# Antibody substitutions against a right-handed beta helix protein

Target, a right-handed beta helix domain-containing protein from Microcoleaceae (possibly a single domain of it): MDGEGILMQECCGGTTVKNVMIKNNQGNAYIGLYKVQEINHATIENNQILGSDIFVMADTNNQPYRMNQVKIINNQVSGNILAKASLGGQGNEISGNRGNQGGKLEYSCSIEVNNNSGFNTQPCFPLR

Starting antibody Fv: VH: QVQLQQSGPELVRPGVSVKISCKGSGYTFTDYTMHWVKQSHAESLEWIGVIYPDTGDTNYNQKFKDKATMTVDISSSTAYLELARLTSEDSAIYYCARGYYYRDFFDYWGQGTLVTVSS VL: DIVMTQTPKFLLVSAGDKVTITCKASQSVSFFLTWYQQKPGQSPKLLIYYMFLRHTGVPDRFTGSGYGTDFTFTISTVQAEDLAVYFCQQDKKRPLTFGGGTKVEIK

Modelled complex:
């Protein structure tokens, strides 16, 4: 996937992303799961993302859009990792990822974050 | 409810200074950043800088560092923008805008303060 | 400084039309892009942040998309109250910079 991202989105609301596995990819394309009502059981694991980002975001407007069981684990990412949970998400994790000091790790405070290195740290988002 | 209430319009002569206030209410003042933005005309928004109310630390757009001084008074939940040695090019609407410590987008804006420098 | 180029500068449309506004950055801003609406005589109002997330109370007809350098803002079915100037803004790198604005008028 050269020059383009792995992208899962829904135009204009209404979609649930379930049981997605994005594993063992390498390249300069981003990985994004966004513009959906709910993300449930998604694993982004062991990817090498050079010069780009990983981002996972539920849709906006304070609707009960949910993010559950989203795992971003053991990736090498030279860009940013962003995970923004909506209300009430459970089982979400960002762990074991490696950066090169060029990007930020930004996350909702409800997400479990362990053993990541090589990112500029930021305070977590409170809900919203 | 979050509100940013700015001081009223200023009509001043060239060469003087003006100090604009922005009072925040409906939130914990020190939990958010305060930015200042200049609007010279309908299509010209320029970022002046940010102040961190908890520490008083500032970061200025280089373009404005010799023009603008940002301060806060935590006890009154008020941010200030002082503009020095005014010229006609400083005539604009000046907004305060609330941001986050982790990102610099603005979820609430003041109503704006018109500064007019008469020649 | 990152230059934000916004097109078109002006749109005259009918109620019910689709509006599309483009914002192009001189270098990548990743996902750090925000859209504001400024109605006549008012201050700007946050519509969209992180390129596509709608702020509280923003109607579904307002959408954003893009990544990196090329961003699009859309009003799917424009309404009379959408008469405003729309601005993009990047916060990847200070100084923060805005697009030149797009004035949308409704016939």
């Amino acid at each position: 996937m050269d020059g383009e991202g792995i992208l899962m989105q829904e135009c204009c609301g209404g979609t649930t992303v379930k049981n997605v596995m994005i594993k063992n990819n390498q390249g300069n394309a981003y990985i994004g799961l966004y513009k959906v009502q709910e993300i449930n059981h998604a694993t982004i694991e062991n990817n090498q993302i050079l010069g780009s980002d990983i981002f996972v975001m539920a849709d906006t407007n304070n609707q009960p859009y949910r993010m559950n069981q989203v795992k971003i684990i053991n990736n090498q990412v030279s860009g940013n990792i962003l995970a923004k949970a909506s209300l009430g998400g459970q089982g979400n994790e960002i762990s074991g990822n490696r950066g090169n000091q060029g990007g930020k790790l930004e996350y909702s405070c409800s997400i479990e974050v362990n053993n990541n290195s090589g990112f500029n740290t930021q305070p977590c988002f409170p809900l919203r | 409810q979050v509100q940013l209430q700015q001081s009223g319009p200023e009509l001043v002569r060239p060469g003087v200074s003006v100090k604009i206030s922005c009072k925040g209410s409906g939130y914990t003042f020190t939990d958010y950043t305060m930015h200042w933005v200049k609007q010279s005309h309908a299509e010209s928004l320029e970022w002046i800088g940010v102040i961190y109310p908890d520490t008083g630390d500032t970061n200025y757009n280089q373009k404005f560092k010799d023009k603008a001084t940002m301060t806060v008074d935590i006890s009154s939940s008020t941010a200030y923008l002082e503009l020095a040695r005014l010229t006609s090019e400083d005539s604009a609407i000046y907004y305060c805008a609330r941001g986050y410590y982790y990102r610099d987008f603005f979820d609430y804006w003041g109503q704006g303060t018109l500064v007019t420098v008469s020649s | 400084d990152i230059v934000m180029t916004q097109t078109p500068k002006f749109l005259l449309v009918s109620a019910g039309d689709k509006v599309t506004i483009t914002c192009k950055a001189s270098q990548s801003v990743s996902f750090f892009l925000t859209w504001y609406q400024q109605k006549p005589g008012q201050s700007p109002k946050l519509l969209i942040y992180y390129m596509f997330l709608r702020h509280t109370g923003v109607p579904d007809r307002f959408t954003g998309s893009g990544y990196g350098t090329d961003f699009t803002f859309t009003i799917s079915t424009v309404q009379a109250e959408d008469l405003a100037v729309y601005f993009c803004q990047q916060d990847k790198k200070r100084p923060l910079t805005f697009g030149g604005g797009t004035k949308v008028e409704i016939k």

The site spans strands bearing Asp53, Phe55, Met57, Asn80, Leu82, Lys84, Lys104 and Glu106, together with loops that include Tyr34, Lys35, Asp59 and Phe125. It thus mixes hydrophobic side chains with charges of both signs. Antibody residues carry H: or L: for the heavy or light chain, target residues have no prefix, and numbering is sequential along each chain.

All structures and outcomes here are computed predictions, and none comes from an experiment. Each trial is compared with the baseline, the best design up to that point.

## H:threonine 55 to asparagine and L:leucine 53 to glutamate

H:Thr55, in CDR-H2, has no stable contact with the target, whereas L:Leu53, in CDR-L2, lies against Met57, Asp59, Thr60 and Lys84. The variant ranks lower and is set aside. It cannot be placed reliably on the target. A carboxylate near Asp59 may be unfavorable, but the two substitutions are not separated.

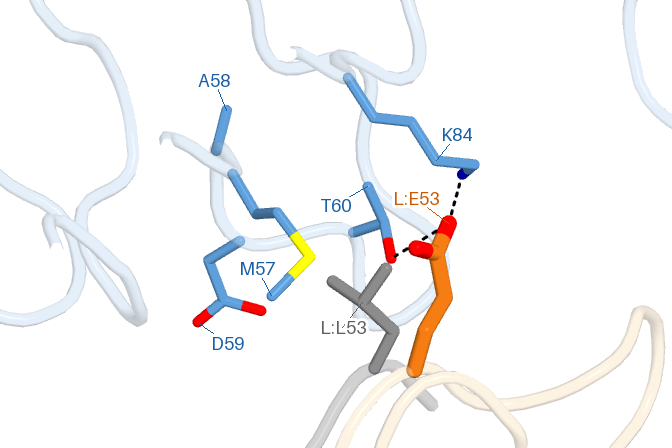
L:leucine 53 to glutamate near Met57, Asp59, Thr60 and Lys84, with the old side chain gray, the new one orange and target residues blue. Here and below, any dashes link polar atoms that lie close in one sampled model; the text counts only contacts that most of the models share.

## L:tyrosine 50 to arginine and L:phenylalanine 52 to aspartate

In the same loop, L:Tyr50 contacts Met57, Leu82 and Phe125 and hydrogen-bonds to Glu106, while L:Phe52 rests on Tyr34, Lys35 and Met57. The result is a predicted loss, so the starting design stays. The binding orientation becomes uncertain. Although Glu106 and Lys35 offer opposite charges, exchanging two rings for charged groups probably sacrifices too much nonpolar packing.

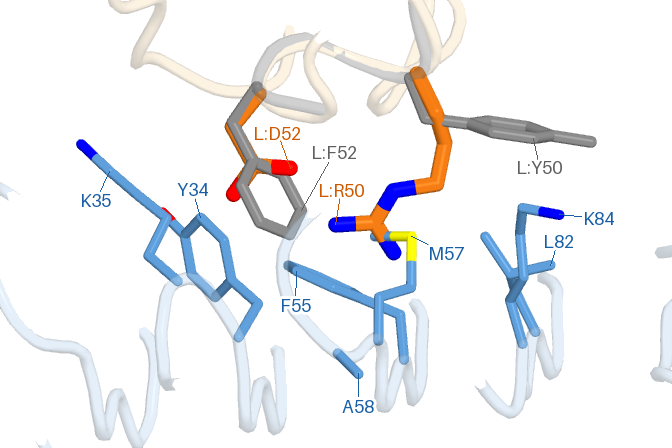
L:tyrosine 50 to arginine and L:phenylalanine 52 to aspartate, laid onto the earlier pose near Tyr34, Lys35, Met57 and Leu82.

## L:phenylalanine 52 to tryptophan

This trial changes only the ring that meets Tyr34, Lys35 and Met57. The modelled interaction gets stronger, and the variant becomes the baseline.

L:Trp52 keeps those partners and also reaches Ala58 and Asp59, suggesting that the larger indole covers this surface more fully. L:Ser65 gains contact with Lys35, while L:Leu53 leaves Asp59 and Thr60, and L:Arg54 loses its backbone hydrogen bond to Thr60.

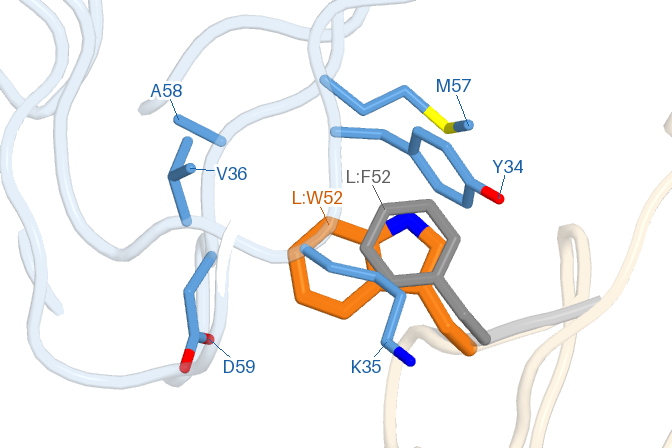
L:phenylalanine 52 to tryptophan among Tyr34, Lys35, Met57, Ala58 and Asp59.

## L:tryptophan 52 to leucine

L:Trp52 spans the surface from Tyr34 and Lys35 to Met57, Ala58 and Asp59. Leucine is expected to reduce affinity sharply, and tryptophan is retained. No dependable arrangement of the complex emerges. Hydrophobicity alone seems insufficient here, since a short branched side chain lacks the reach and flat face of an indole.

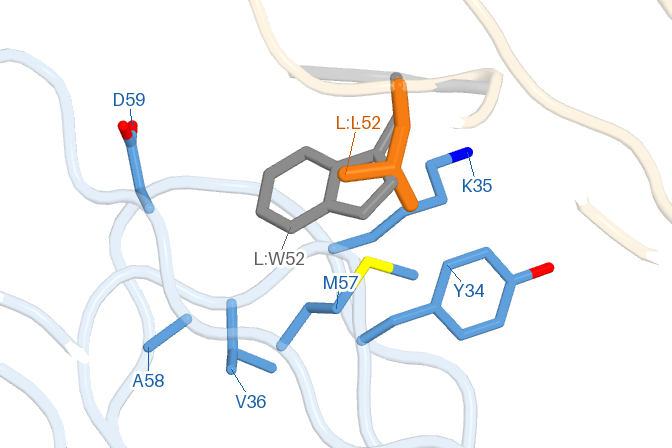
L:tryptophan 52 to leucine, laid onto the earlier pose beside Tyr34, Lys35, Met57 and Asp59.

## H:arginine 103 to histidine

H:Arg103, in CDR-H3, forms a salt bridge with Glu106. With histidine the design ranks lower, so arginine stays.

H:His103 hydrogen-bonds to Glu106 and sits against it and Phe125. L:Arg54 gains contact with Asn61, but L:Tyr50 loses Lys84 and Phe125. A shorter, mostly neutral side chain is probably a poor replacement for the ion pair.

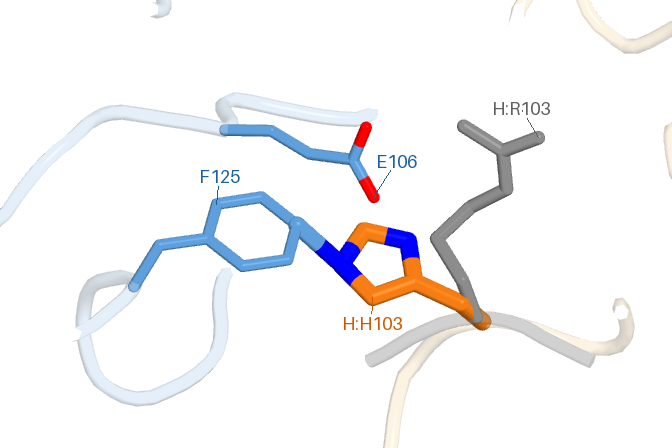
H:arginine 103 to histidine beside Glu106 and Phe125.

## H:tyrosine 102 to phenylalanine

The neighboring H:Tyr102 touches Gln122 and Phe125. Predicted affinity is essentially unchanged, and the substitution is not adopted. Phenylalanine keeps Phe125 but not Gln122, which implies that the hydroxyl and the Gln122 contact contribute little.

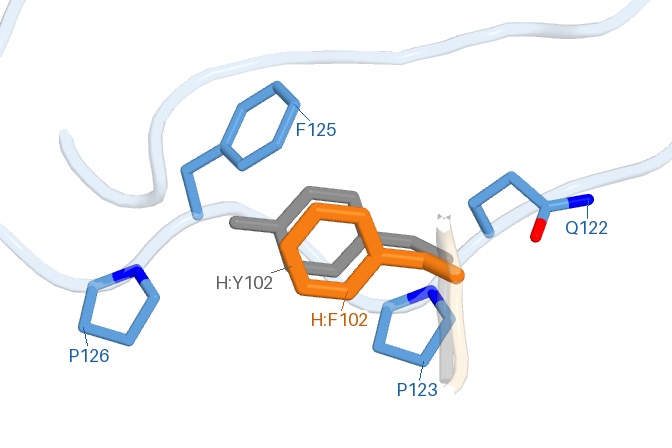
H:tyrosine 102 to phenylalanine near Gln122, Pro123 and Phe125.

## L:tryptophan 52 to phenylalanine and L:leucine 53 to methionine

In the baseline, L:Trp52 covers Tyr34, Lys35 and Met57 through Asp59, and L:Leu53 leans on Lys84. A large predicted loss follows, and both are kept.

The model finds no trustworthy placement. Phenylalanine has already ranked below tryptophan at this position, so the reversion likely explains part of the loss. Methionine may add to it, but is not tested alone.

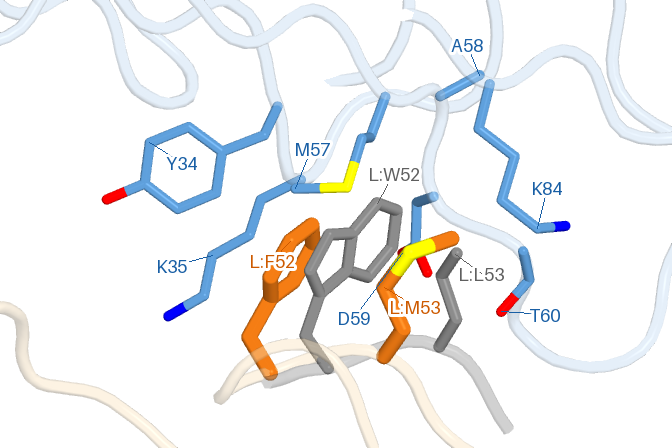
L:tryptophan 52 to phenylalanine and L:leucine 53 to methionine near Tyr34, Met57, Asp59 and Lys84.

## H:tyrosine 101 to glutamate and L:phenylalanine 32 to tyrosine

H:Tyr101, in CDR-H3, only grazes Gln122, while L:Phe32, in CDR-L1, contacts Asn80 and Lys104. Together the substitutions are expected to enhance affinity, and both enter the baseline.

L:Tyr32 remains on Asn80, no longer contacts Lys104, and hydrogen-bonds to Glu106. H:Glu101 has no stable partner, and L:Leu53 regains Thr60. The added hydroxyl is a plausible source of the gain, although neither substitution is isolated.

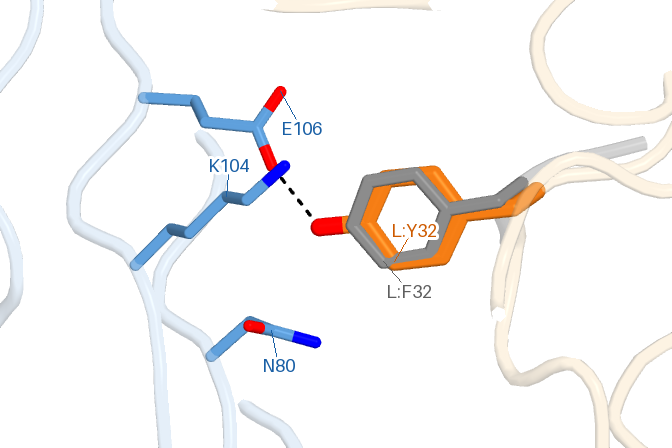
L:phenylalanine 32 to tyrosine beside Asn80, Lys104 and Glu106.

## H:tyrosine 102 to lysine

H:Tyr102 now lies against Phe125 and makes a backbone hydrogen bond with Lys104. Lysine brings a predicted gain and is carried forward.

H:Lys102 contacts Pro123, H:Tyr100 and H:Glu101 both reach Phe125, and H:Glu101 also meets Pro126. On the light chain, L:Ser65 loses Lys35 and L:Gly66 loses a backbone hydrogen bond to Tyr34. Lysine forms no salt bridge, so the benefit may come from letting CDR-H3 settle differently. That would fit the neutral result for phenylalanine, which retains the bulky ring.

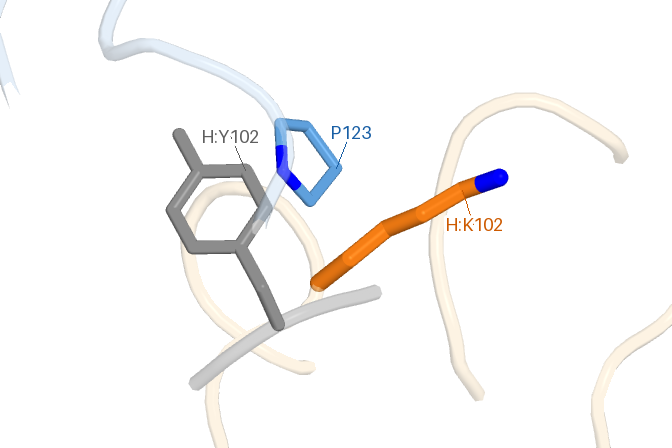
H:tyrosine 102 to lysine beside Pro123, with the old binder laid onto the new pose.

## L:histidine 55 to alanine

L:His55, in CDR-L2, has no persistent target contact. The variant ranks about level with the baseline, which stands. Alanine just brushes Asn61, and H:Lys102 loses Pro123, suggesting that this contact is not itself the source of lysine's advantage.

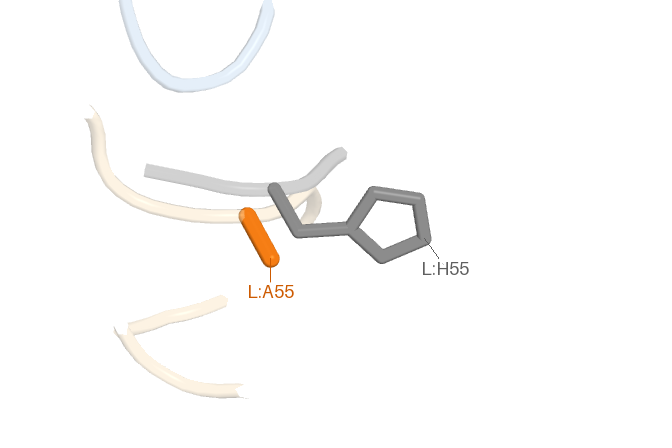
L:histidine 55 to alanine, with no target residue close enough to draw.

## L:lysine 93 to serine

L:Lys93, in CDR-L3, does not steadily engage the target. The modelled interaction is about as strong with serine, and lysine remains. Serine also finds no partner, consistent with a position outside the interface.

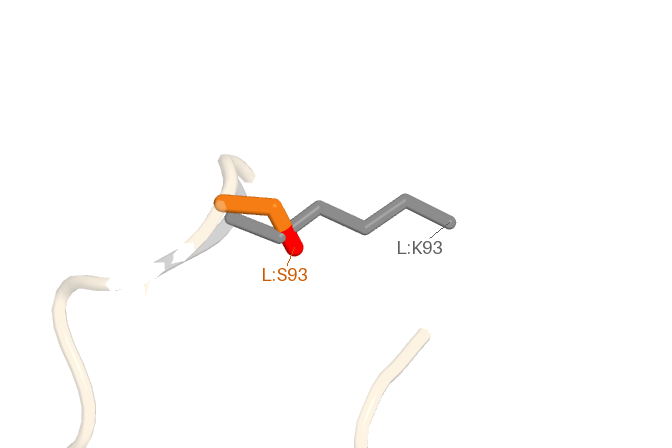
L:lysine 93 to serine, with no target residue near enough to show.

## H:aspartate 107 to alanine and L:histidine 55 to alanine

Neither H:Asp107, at the base of CDR-H3, nor L:His55 makes a lasting target contact. The modelled interaction gets weaker, and the pair is dropped.

H:Ala107 has no partner and L:Ala55 skims Asn61, but other contacts shift. H:Tyr100 loses Phe125, and H:Glu101 trades Pro126 for a salt bridge with Lys84. H:Arg103 loses a hydrogen bond to the Pro123 backbone and approaches the like-charged Lys104, while L:Ser65 regains Lys35. Because L:Ala55 alone is neutral, removing H:Asp107 is the likely cause, perhaps by loosening the shape of CDR-H3.

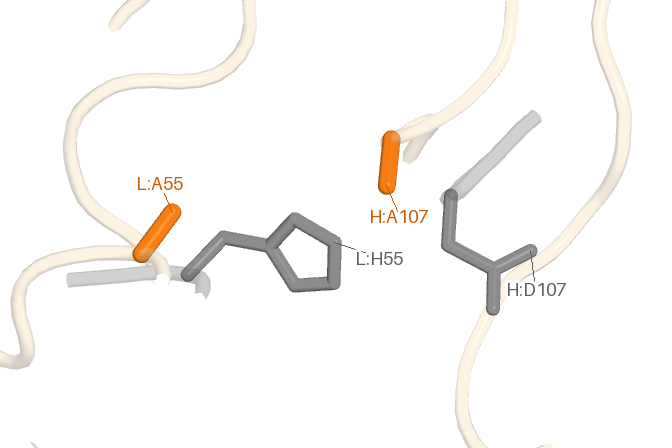
H:aspartate 107 to alanine and L:histidine 55 to alanine, with no target residue close enough to draw.

## H:tyrosine 32 to glutamate

H:Tyr32, in CDR-H1, makes glancing contact with Arg128. There is no appreciable predicted change, so the baseline holds. Glutamate makes no stable contact despite its complementary charge, perhaps because it is too distant or exposed to pair with Arg128.

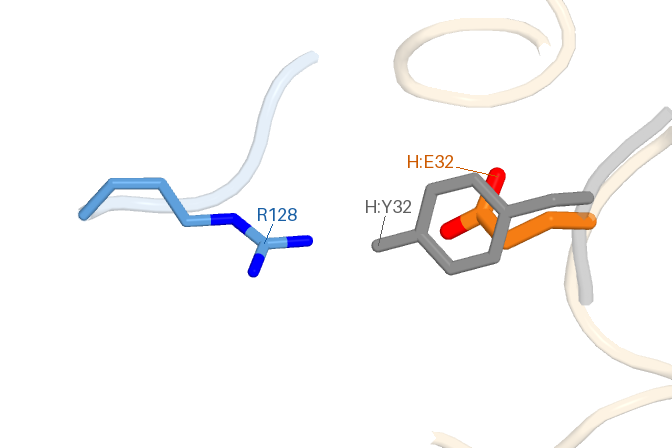
H:tyrosine 32 to glutamate near Arg128.

## H:tyrosine 32 to leucine and L:phenylalanine 31 to isoleucine

H:Tyr32 only skirts Arg128, whereas L:Phe31, in CDR-L1, lies across Asp53, Phe55, Asn80 and Leu82. This variant ranks far lower and is not kept.

H:Leu32 has no steady partner, and L:Ile31 retains only Phe55. CDR-H3 also shifts much as in the H:Ala107 variant, losing its Pro123 backbone bond and bringing H:Arg103 near Lys104. Since H:Tyr32 tolerates glutamate, the lost ring at L:31 is the likelier cause, though it is not isolated.

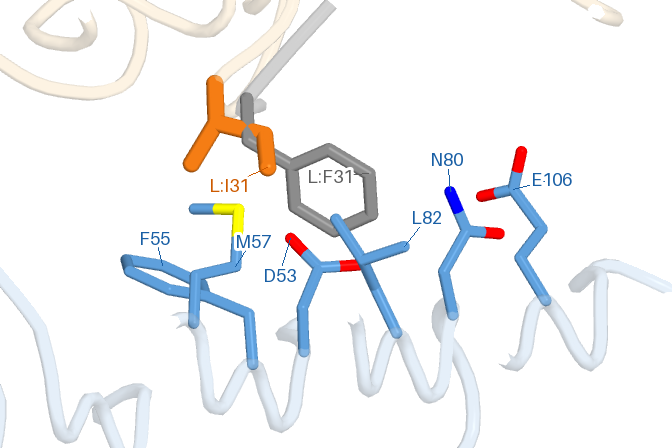
L:phenylalanine 31 to isoleucine against Asp53, Phe55, Asn80 and Leu82.

## The final design

The best design carries L:Trp52, L:Tyr32, H:Glu101 and H:Lys102. It ranks far above the start, and its interface is predicted with confidence.

Final sequence: VH: QVQLQQSGPELVRPGVSVKISCKGSGYTFTDYTMHWVKQSHAESLEWIGVIYPDTGDTNYNQKFKDKATMTVDISSSTAYLELARLTSEDSAIYYCARGYEKRDFFDYWGQGTLVTVSS VL: DIVMTQTPKFLLVSAGDKVTITCKASQSVSFYLTWYQQKPGQSPKLLIYYMWLRHTGVPDRFTGSGYGTDFTFTISTVQAEDLAVYFCQQDKKRPLTFGGGTKVEIK

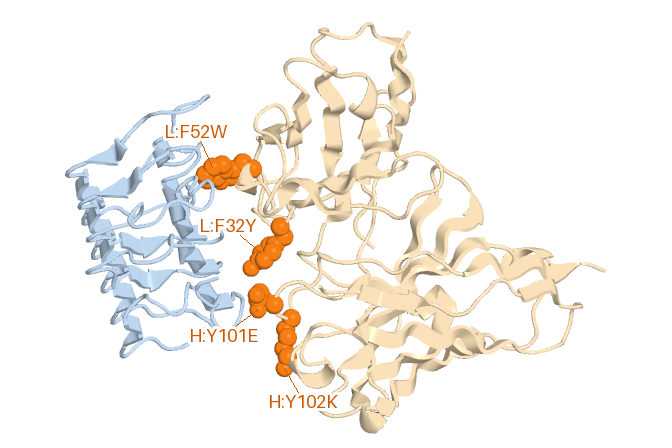
The final complex, with the target pale blue, the binder pale orange and side chains that differ from the start as orange spheres.

## What the target wants from a binder

The predictions favor broad aromatic side chains on the light chain: tryptophan at L:52, spanning Tyr34 to Met57 and Asp59, and probably phenylalanine at L:31, over Phe55 and Leu82. L:Tyr50 and L:Tyr32 pair ring contacts with hydrogen bonds to Glu106, and L:Leu53 rests on Met57 and Lys84. Untested support comes from L:Met51 on Tyr34 and Phe55, L:Tyr49 on Lys84, and L:Ser30 and L:Tyr67 bonding to Asp53.

On the heavy chain, they favor arginine at H:103 for its salt bridge with Glu106, and lysine at H:102. This loop lies along Pro123, Phe125 and Pro126, with H:Glu101 pairing with Arg128 in the final model.

They argue against shrinking the central rings, putting charges in place of the packed CDR-L2 residues, and removing H:Asp107, which seems to matter without touching the target. The single substitutions tried at H:32, L:55 and L:93 offer no predicted benefit.